Student: The target is a 2'-5' RNA ligase family protein from Rothia.

Target sequence: MASSPTIDPDRRYLSIVAEVPAMVSARLVSWRASQGLVGPVAESCHITILISEDTGGDPLRSIEQAVTGIGPVQVGLGPAATFEPVTPVTYLPVVAGADRLTLIHVACQKAVGESVSPFPYEPHLTLANHAPAPSLAASLRDFATLPPALAHFTMNRLTVYRFSAGSWQQLGTIRL

Starting minibinder: SREEREEAVRRAEEKFEEVKAEHPDKNLTLEERPFLFMDGDPHYGYGFYVMDGDKVVRAYFWNVLERELR

Structure prediction before any mutation:
């Protein structure tokens, strides 16, 4: 296996995400707070589409052209699951609309480059990331089911970020 | 920094030895890849992946702001 590239703070990266509705993010943030999980990380709620190296050019235009015609995605979230033992992360899998999100993921890769992750793409919404074991267990119990109003929504927008000079900056949004 | 990366690598190699001990019958390798932390406090770090061929069996992440391997 070829050695992985060393992190270079001067390198640039792109992140493409789907944001979740305010009601979904409010539920997650409230639950995280009940677990003592607070701060900016605990307030972040999104479904990652792709993180890749930024090789220049016009990524917003390239992505927009690549996803033209795919249209909005009807997302359905499933019961909480875990990536353990690979990582101590619990999540809500996308069980409806996953094929459509995967089409978007593949299109974005062709437009701006391959994922930096060695994991196969599995669209999901993170519940708890490297939280204490009791909180990971609680997330599996507390999100074993979701009210239908939280579990189903339309995703019609991608948000694109660029990592440069030590921070992520929003470049723009793309409507599906 | 070089010193921070060297500490991250040292900590990852310790974890790698632990994972190898858990799987004595496997030929595991350790790969370093860029890790980009998007949730909340956006920054970068180092991802360390314990591999069985093309399959990731364990992953650890060094966040340069927290200066610890998770």
């Amino acid at each position: 296996m070829a050695s992985s590239p060393t992190i270079d703070p001067d390198r640039r990266y792109l992140s493409i995400v789907a944001e979740v509705p305010a009601m979904v993010s409010a539920r997650l943030v409230s639950w995280r707070a009940s677990q003592g999980l607070v701060g900016p990380v605990a307030e972040s709620c999104h479904i990652t589409i792709l993180i890749s190296e930024d090789t220049g050019g016009d990524p917003l235009r390239s992505i927009e052209q690549a996803v033209t015609g795919i249209g909005p995605v009807q997302v359905g979230l499933g019961p909480a699951a875990t990536f353990e033992p690979v990582t101590p992360v619990t999540y809500l899998p996308v069980v409806a609309g996953a094929d459509r999100l995967t089409l978007i993921h593949v299109a974005c890769q062709k437009a701006v480059g391959e994922s930096v992750s060695p994991f196969p793409y599995e669209p999901h919404l993170t519940l708890a990331n490297h939280a204490p074991a009791p909180s990971l267990a609680a997330s599996l119990r507390d999100f074993a089911t979701l009210p239908p109003a939280l579990a189903h929504f339309t995703m019609n927008r991608l948000t694109v970020y660029r990592f440069s000079a030590g921070s992520w900056q929003q470049l723009g949004t793309i409507r599906l | 920094s070089r010193e921070e990366r060297e500490e991250a690598v040292r900590r990852a190699e310790e974890k790698f030895e632990e994972v190898k001990a858990e799987h004595p019958d496997k030929n595991l390798t350790l790969e370093e890849r860029p890790f980009l932390f998007m949730d909340g406090d956006p920054h970068y770090g180092y991802g360390f992946y314990v591999m069985d061929g093309d399959k990731v069996v364990r992953a650890y992440f060094w966040n340069v702001l927290e200066r610890e391997l998770r």

Tutor: All the structures and changes in binding here are predictions, not measurements.

Student: What happens when the starting binder takes the mutations F37E and P42A?

Tutor: Predicted binding is greatly improved. E37 keeps the backbone hydrogen bond that F37 makes to target W168 and adds a hydrogen bond to target N129, which a phenyl ring cannot offer. P42 rests against target W168, while A42 also reaches F163 and S167. Binder M38 gains a backbone hydrogen bond to target S44, so the loop may settle in better. Either mutation could be responsible, and both carry forward into the reference, the best design so far.

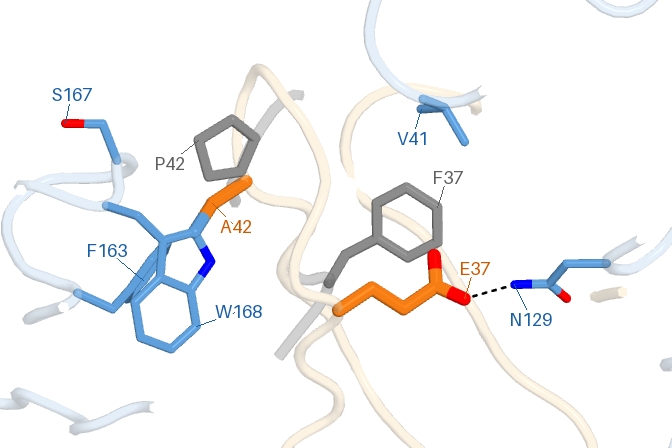
F37E and P42A near target N129, F163, S167 and W168, with old side chains gray, new ones orange and target residues blue. Throughout, dashed lines are the polar contacts of just the one model drawn; the text counts only contacts that most of the models share.

Student: On that reference, what about E37Y with Y44N?

Tutor: They are predicted to impair binding severely. Y37 only grazes target N129 and H130, losing the glutamate's hydrogen bonds. Y44 lies against target I7, Y13 and F163, a largely hydrophobic patch that the small, polar N44 fails to hold. The binder also shifts, and its R33 loses a hydrogen bond to target S117.

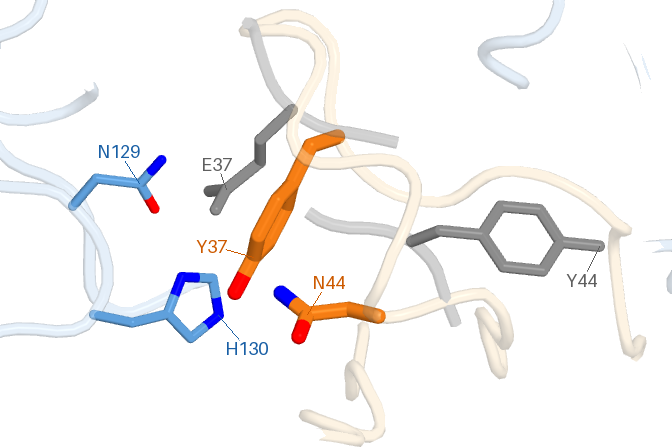
E37Y and Y44N with target N129 and H130, the old binder overlaid on the new pose.

Student: How does a candidate with S1Y and Y49W fare?

Tutor: Predicted binding is sharply reduced. In the reference, S1 just brushes target S4, while Y49 sits against target P118 and F119. The larger tryptophan might crowd that patch, but this candidate cannot be placed reliably on the target, so that is a guess.

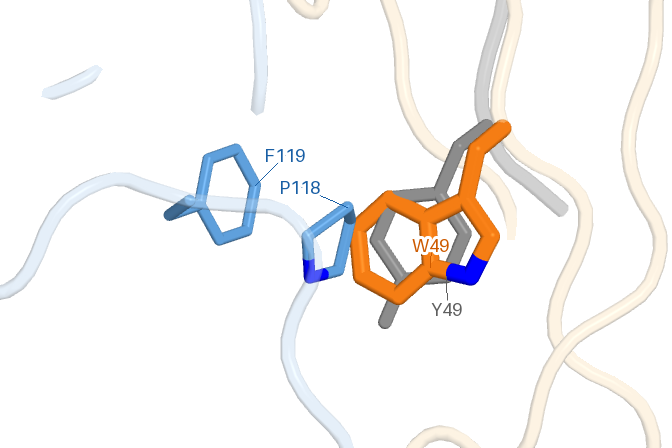
Y49W beside target P118 and F119.

Student: And Y46T together with Y49L?

Tutor: That pair is predicted to impair binding. L49 keeps target P118 but loses F119, suggesting that a ring spans the two better. T46 lightly touches target S4, P5 and T6, where Y46 has no lasting contact. Binder D39 gains a hydrogen bond to target N129, but those from R33 to target S117 and from E37 to target W168 disappear.

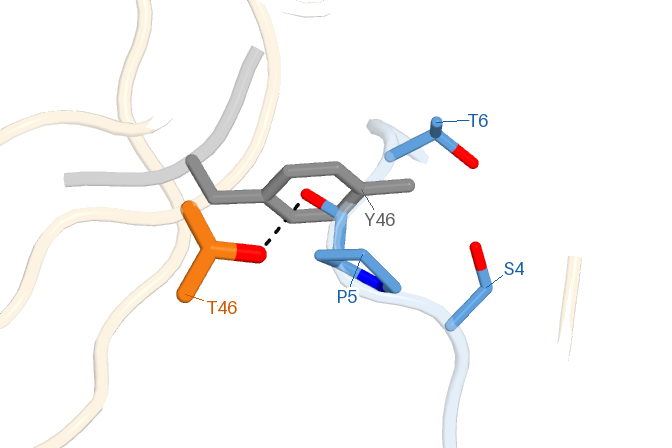
Y46T near target S4, P5 and T6.

Student: What do A8F and E37P do?

Tutor: They greatly reduce predicted binding, leaving no dependable bound arrangement. A8, in the binder's helix, has no regular target contact. Proline at 37 lacks both a carboxylate and a backbone NH, so it plausibly disrupts the hydrogen bonds to target N129 and W168, though A8F may contribute.

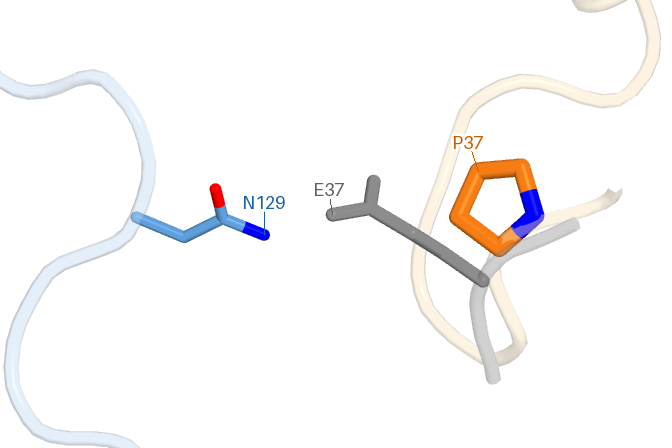
E37P next to target N129.

Student: Suppose the mutations are A42Y and V56S.

Tutor: Predicted binding falls steeply, and the binder's position becomes uncertain. A42 fits against target F163, S167 and W168, where tyrosine may be too bulky. V56 covers target P118 and F119, a nonpolar surface that serine should suit poorly. The two effects cannot be separated.

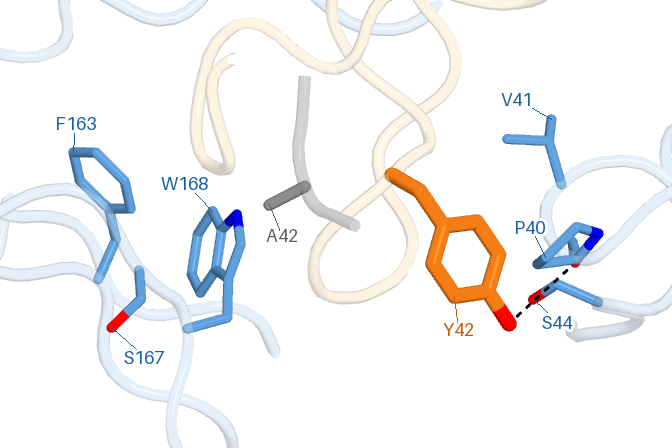
A42Y among target F163, S167 and W168.

Student: What about P34M with A42W?

Tutor: This candidate is also predicted to impair binding heavily, with no trustworthy complex. P34 leans on target Y13, and its rigid ring may shape the approach to the binder's loop. A large aromatic at 42 again accompanies a loss, which fits limited room there without proving it.

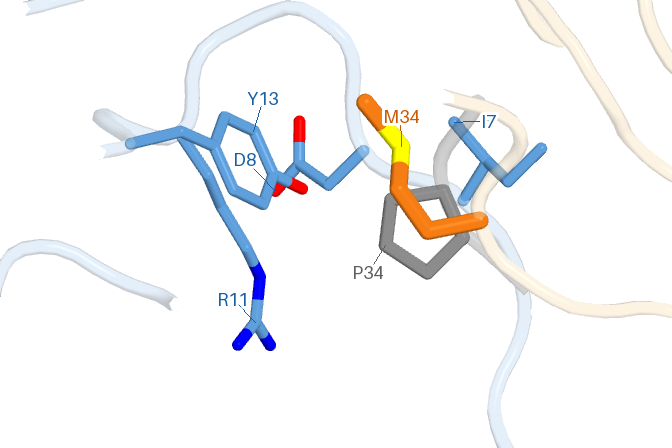
P34M near target I7, D8, R11 and Y13.

Student: How do R2I and R58W compare with the reference?

Tutor: Predicted binding is reduced. Position 2 makes no stable target contact with either residue. R58 lies along target P85 and V86 and hydrogen-bonds to the P85 backbone, whereas W58 merely skims them. A flexible donor probably reaches that backbone more easily than a rigid indole.

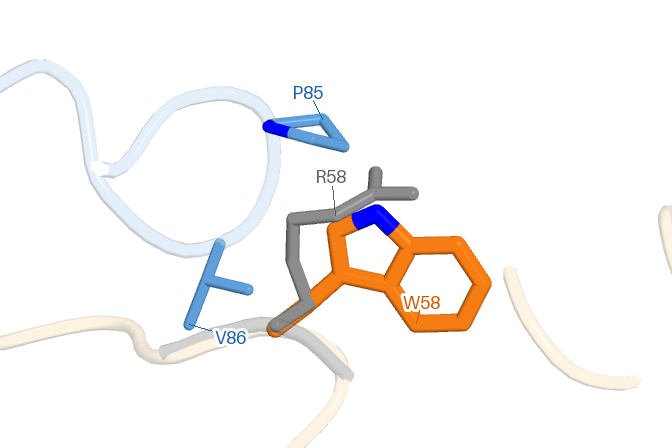
R58W beside target P85 and V86.

Student: What comes of Y44L plus A59V?

Tutor: They are predicted to impair binding greatly. L44 retains target F163 but gives up I7 and Y13. V59 preserves the backbone-to-backbone hydrogen bond with target V86 and adds contact with T87. However, the binder shifts, and R33 loses its hydrogen bonds to target V116 and S117. Either the missing ring or the bulkier valine could drive that movement.

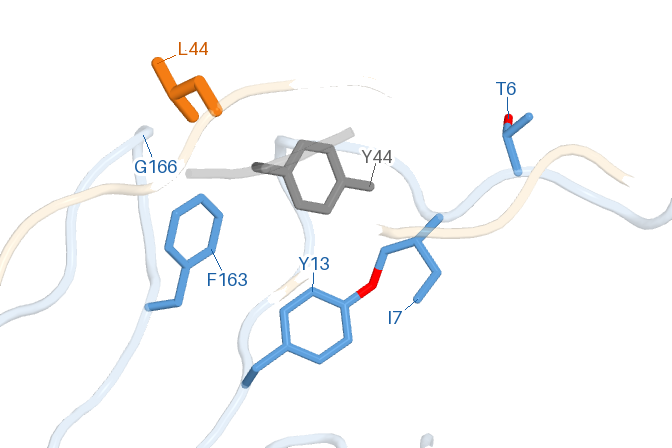
Y44L with target I7, Y13 and F163.

Student: And R2F with E4S?

Tutor: Predicted binding is much reduced, and no reliable placement emerges. Neither R2 nor E4, both in the binder's helix, consistently touches the target, so the contacts do not explain this result.

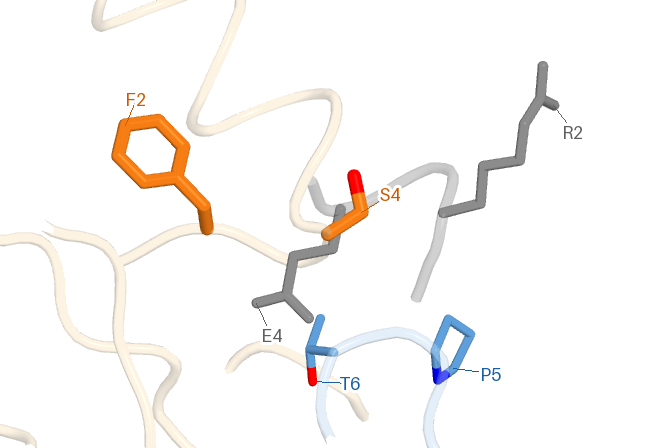
R2F and E4S near target T6 and P5, the candidate overlaid on the reference pose.

Student: What if the binder carries D39Y and Y49V?

Tutor: That is predicted to impair binding strongly, leaving the complex ill defined. Loop residue D39 normally meets target V41, and tyrosine adds considerable bulk there. Valine at 49 may be too short to cover target P118 and F119. Each replacement of Y49 has accompanied a loss, though always alongside another mutation.

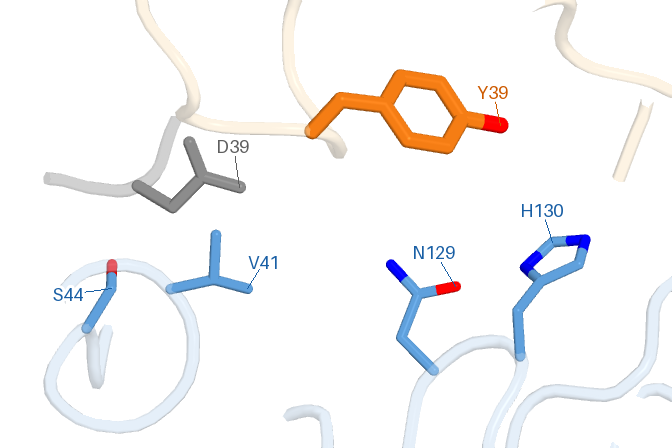
D39Y near target V41, S44, N129 and H130, the candidate overlaid on the reference pose.

Student: How about M38T and V56L?

Tutor: Predicted binding drops greatly, without a credible bound structure. M38 nestles among target S15, H46, Y161 and W168, a pocket that short, polar threonine probably cannot fill. L56 stays hydrophobic, but its different shape might fit target P118 and F119 less well.

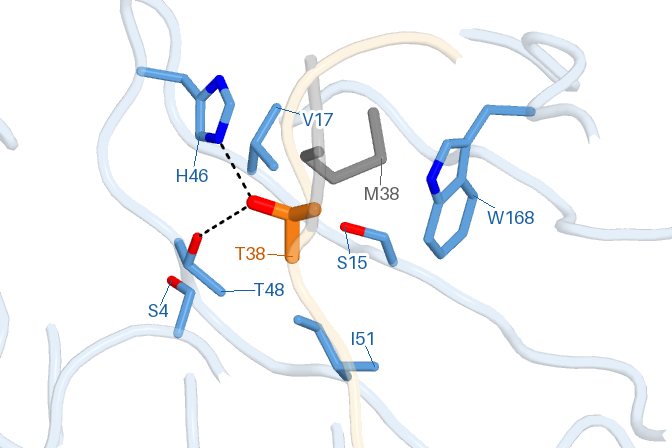
M38T among target S15, V17, H46 and W168.

Student: What is the effect of R33K with G40D?

Tutor: They are predicted to impair binding. K33 keeps the positive charge and the contact with target P118, but loses arginine's hydrogen bonds to the backbone of target V116 and S117. This suggests that the branched guanidinium group matters beyond its charge. D40 also loses glycine's faint contact with target P40 and may restrict the loop.

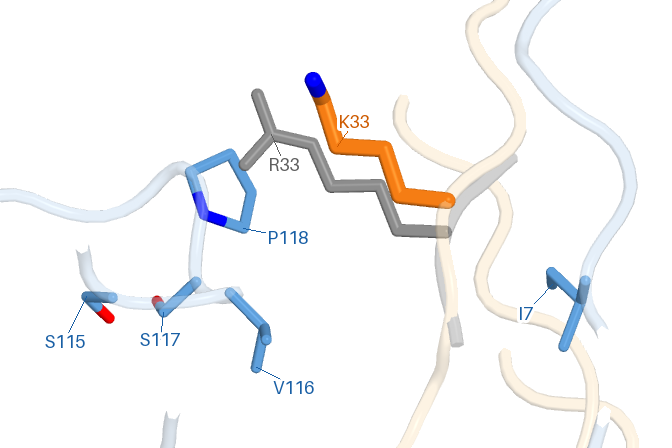
R33K beside target V116, S117 and P118.

Student: And a candidate with S1E and M38L?

Tutor: Predicted binding is essentially unchanged. L38 still contacts target H46, Y161 and W168, trading S15 for V17 and dropping the backbone hydrogen bond to S44. The pocket seems to accept another hydrophobic side chain of similar size. E1 loses only a glancing touch on target S4. The reference stays as it is.

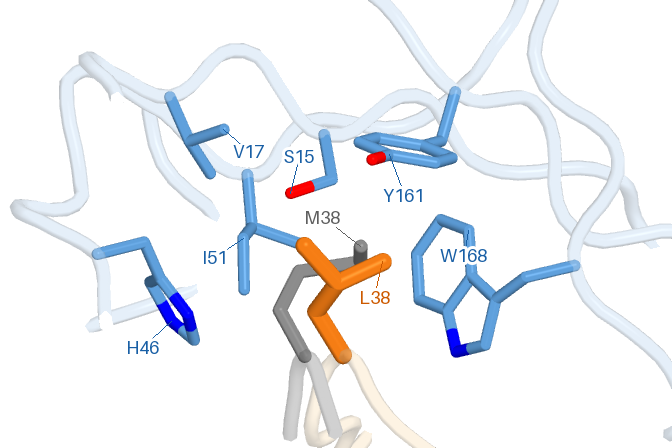
M38L among target V17, H46, Y161 and W168.

Student: What follows from R33L and R58I?

Tutor: Predicted binding is severely reduced, and the binder has no clear position. Both arginines donate hydrogen bonds to the target's backbone, R33 at V116 and S117, and R58 at P85. Hydrocarbon side chains cannot do that, which is a likely cause.

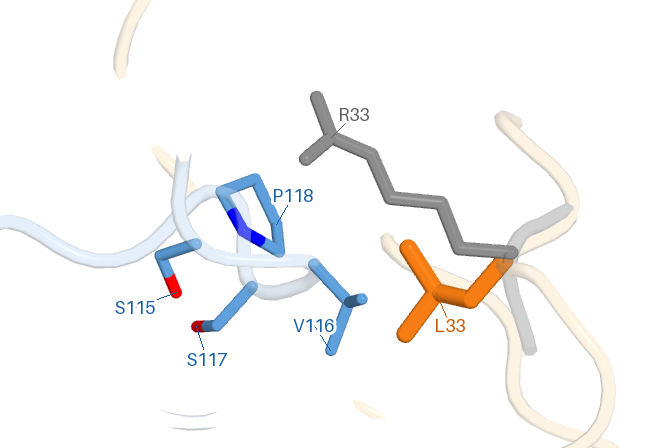
R33L near target V116, S117 and P118, the candidate overlaid on the reference pose.

Student: Where do D39L and G40S lead?

Tutor: To reduced predicted binding. Position 39 swaps target V41 for S44 and Y161, while S40 only brushes target V41, F163 and W168. Some neighbours gain contacts, but M38 loses its backbone hydrogen bond to target S44, A42 loses target F163, and Y44 loses target I7. The new contacts may come at the expense of the loop's overall fit.

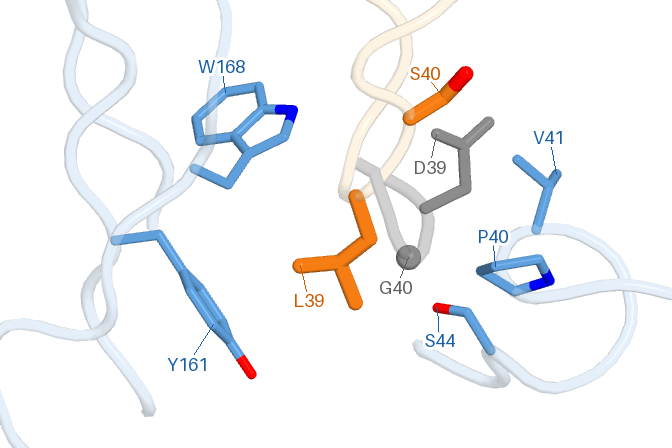
D39L and G40S near target V41, S44, Y161 and W168.

Student: What about R33Y and V64T?

Tutor: The pair is predicted to impair binding greatly, with no convincing docked arrangement. V64 lies in a loop without persistent target contact, so suspicion falls on R33Y. Tyrosine is unlikely to reproduce arginine's hydrogen bonds to target V116 and S117, consistent with the lysine and leucine candidates.

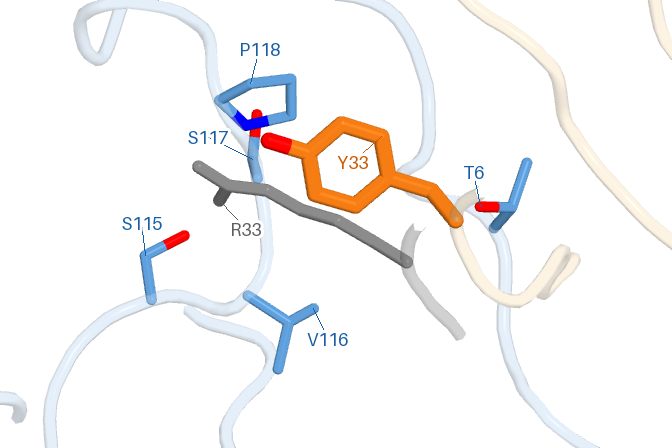
R33Y beside target V116, S117 and P118.

Student: How does E4S fare with F35W?

Tutor: This candidate is predicted to improve binding, and it becomes the reference. Binder position 4 has no lasting target contact before or after. W35 lightly touches target I7, whereas F35 has no regular partner. D41 gains target S167 and Y44 gains target G166, while A42 loses target F163. Tryptophan may subtly reseat the loop, but these small changes explain little, and neither mutation appears alone. E4S also occurs in the earlier loss with R2F, which shows the risk of judging a mutation from one pair.

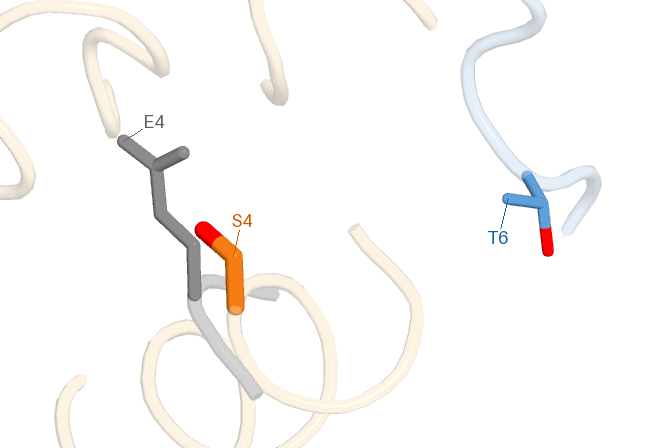
E4S in the binder near target T6.

Student: Which design is best overall?

Tutor: The one carrying E4S, F35W, F37E and P42A. Its predicted binding is greatly improved over the start, and its interface is modelled with confidence.

Final sequence: SRESREEAVRRAEEKFEEVKAEHPDKNLTLEERPWLEMDGDAHYGYGFYVMDGDKVVRAYFWNVLERELR

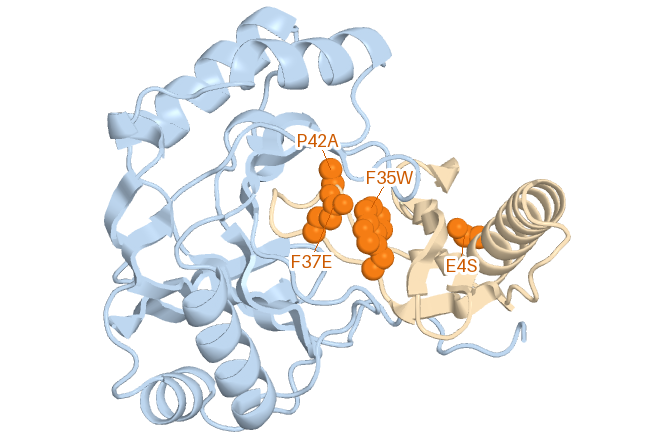
The whole final complex, with the target pale blue, the binder pale orange and side chains that differ from the start as orange spheres.

Student: So what does this target want from a binder?

Tutor: The predictions favor a loop fitted around target W168. That means hydrophobic L36 against target Y13, F163 and W168, glutamate at 37 hydrogen-bonding to target N129, and methionine or leucine at 38 beside target H46 and Y161. A small residue at 42 and tyrosine at 44, against target F163, complete it.

On the binder's strands, they favor arginines at 33 and 58 to bond with the target's backbone, and Y49 with V56 to cover target P118 and F119. A59 pairs its backbone with target V86, and F61 rests on target T87 and H130.

They argue against replacing those arginines, bulky aromatics at 42, proline or tyrosine at 37, a short polar residue at 38, and smaller side chains at 44 or 49. Because the mutations come in pairs, each preference at a single position remains an inference.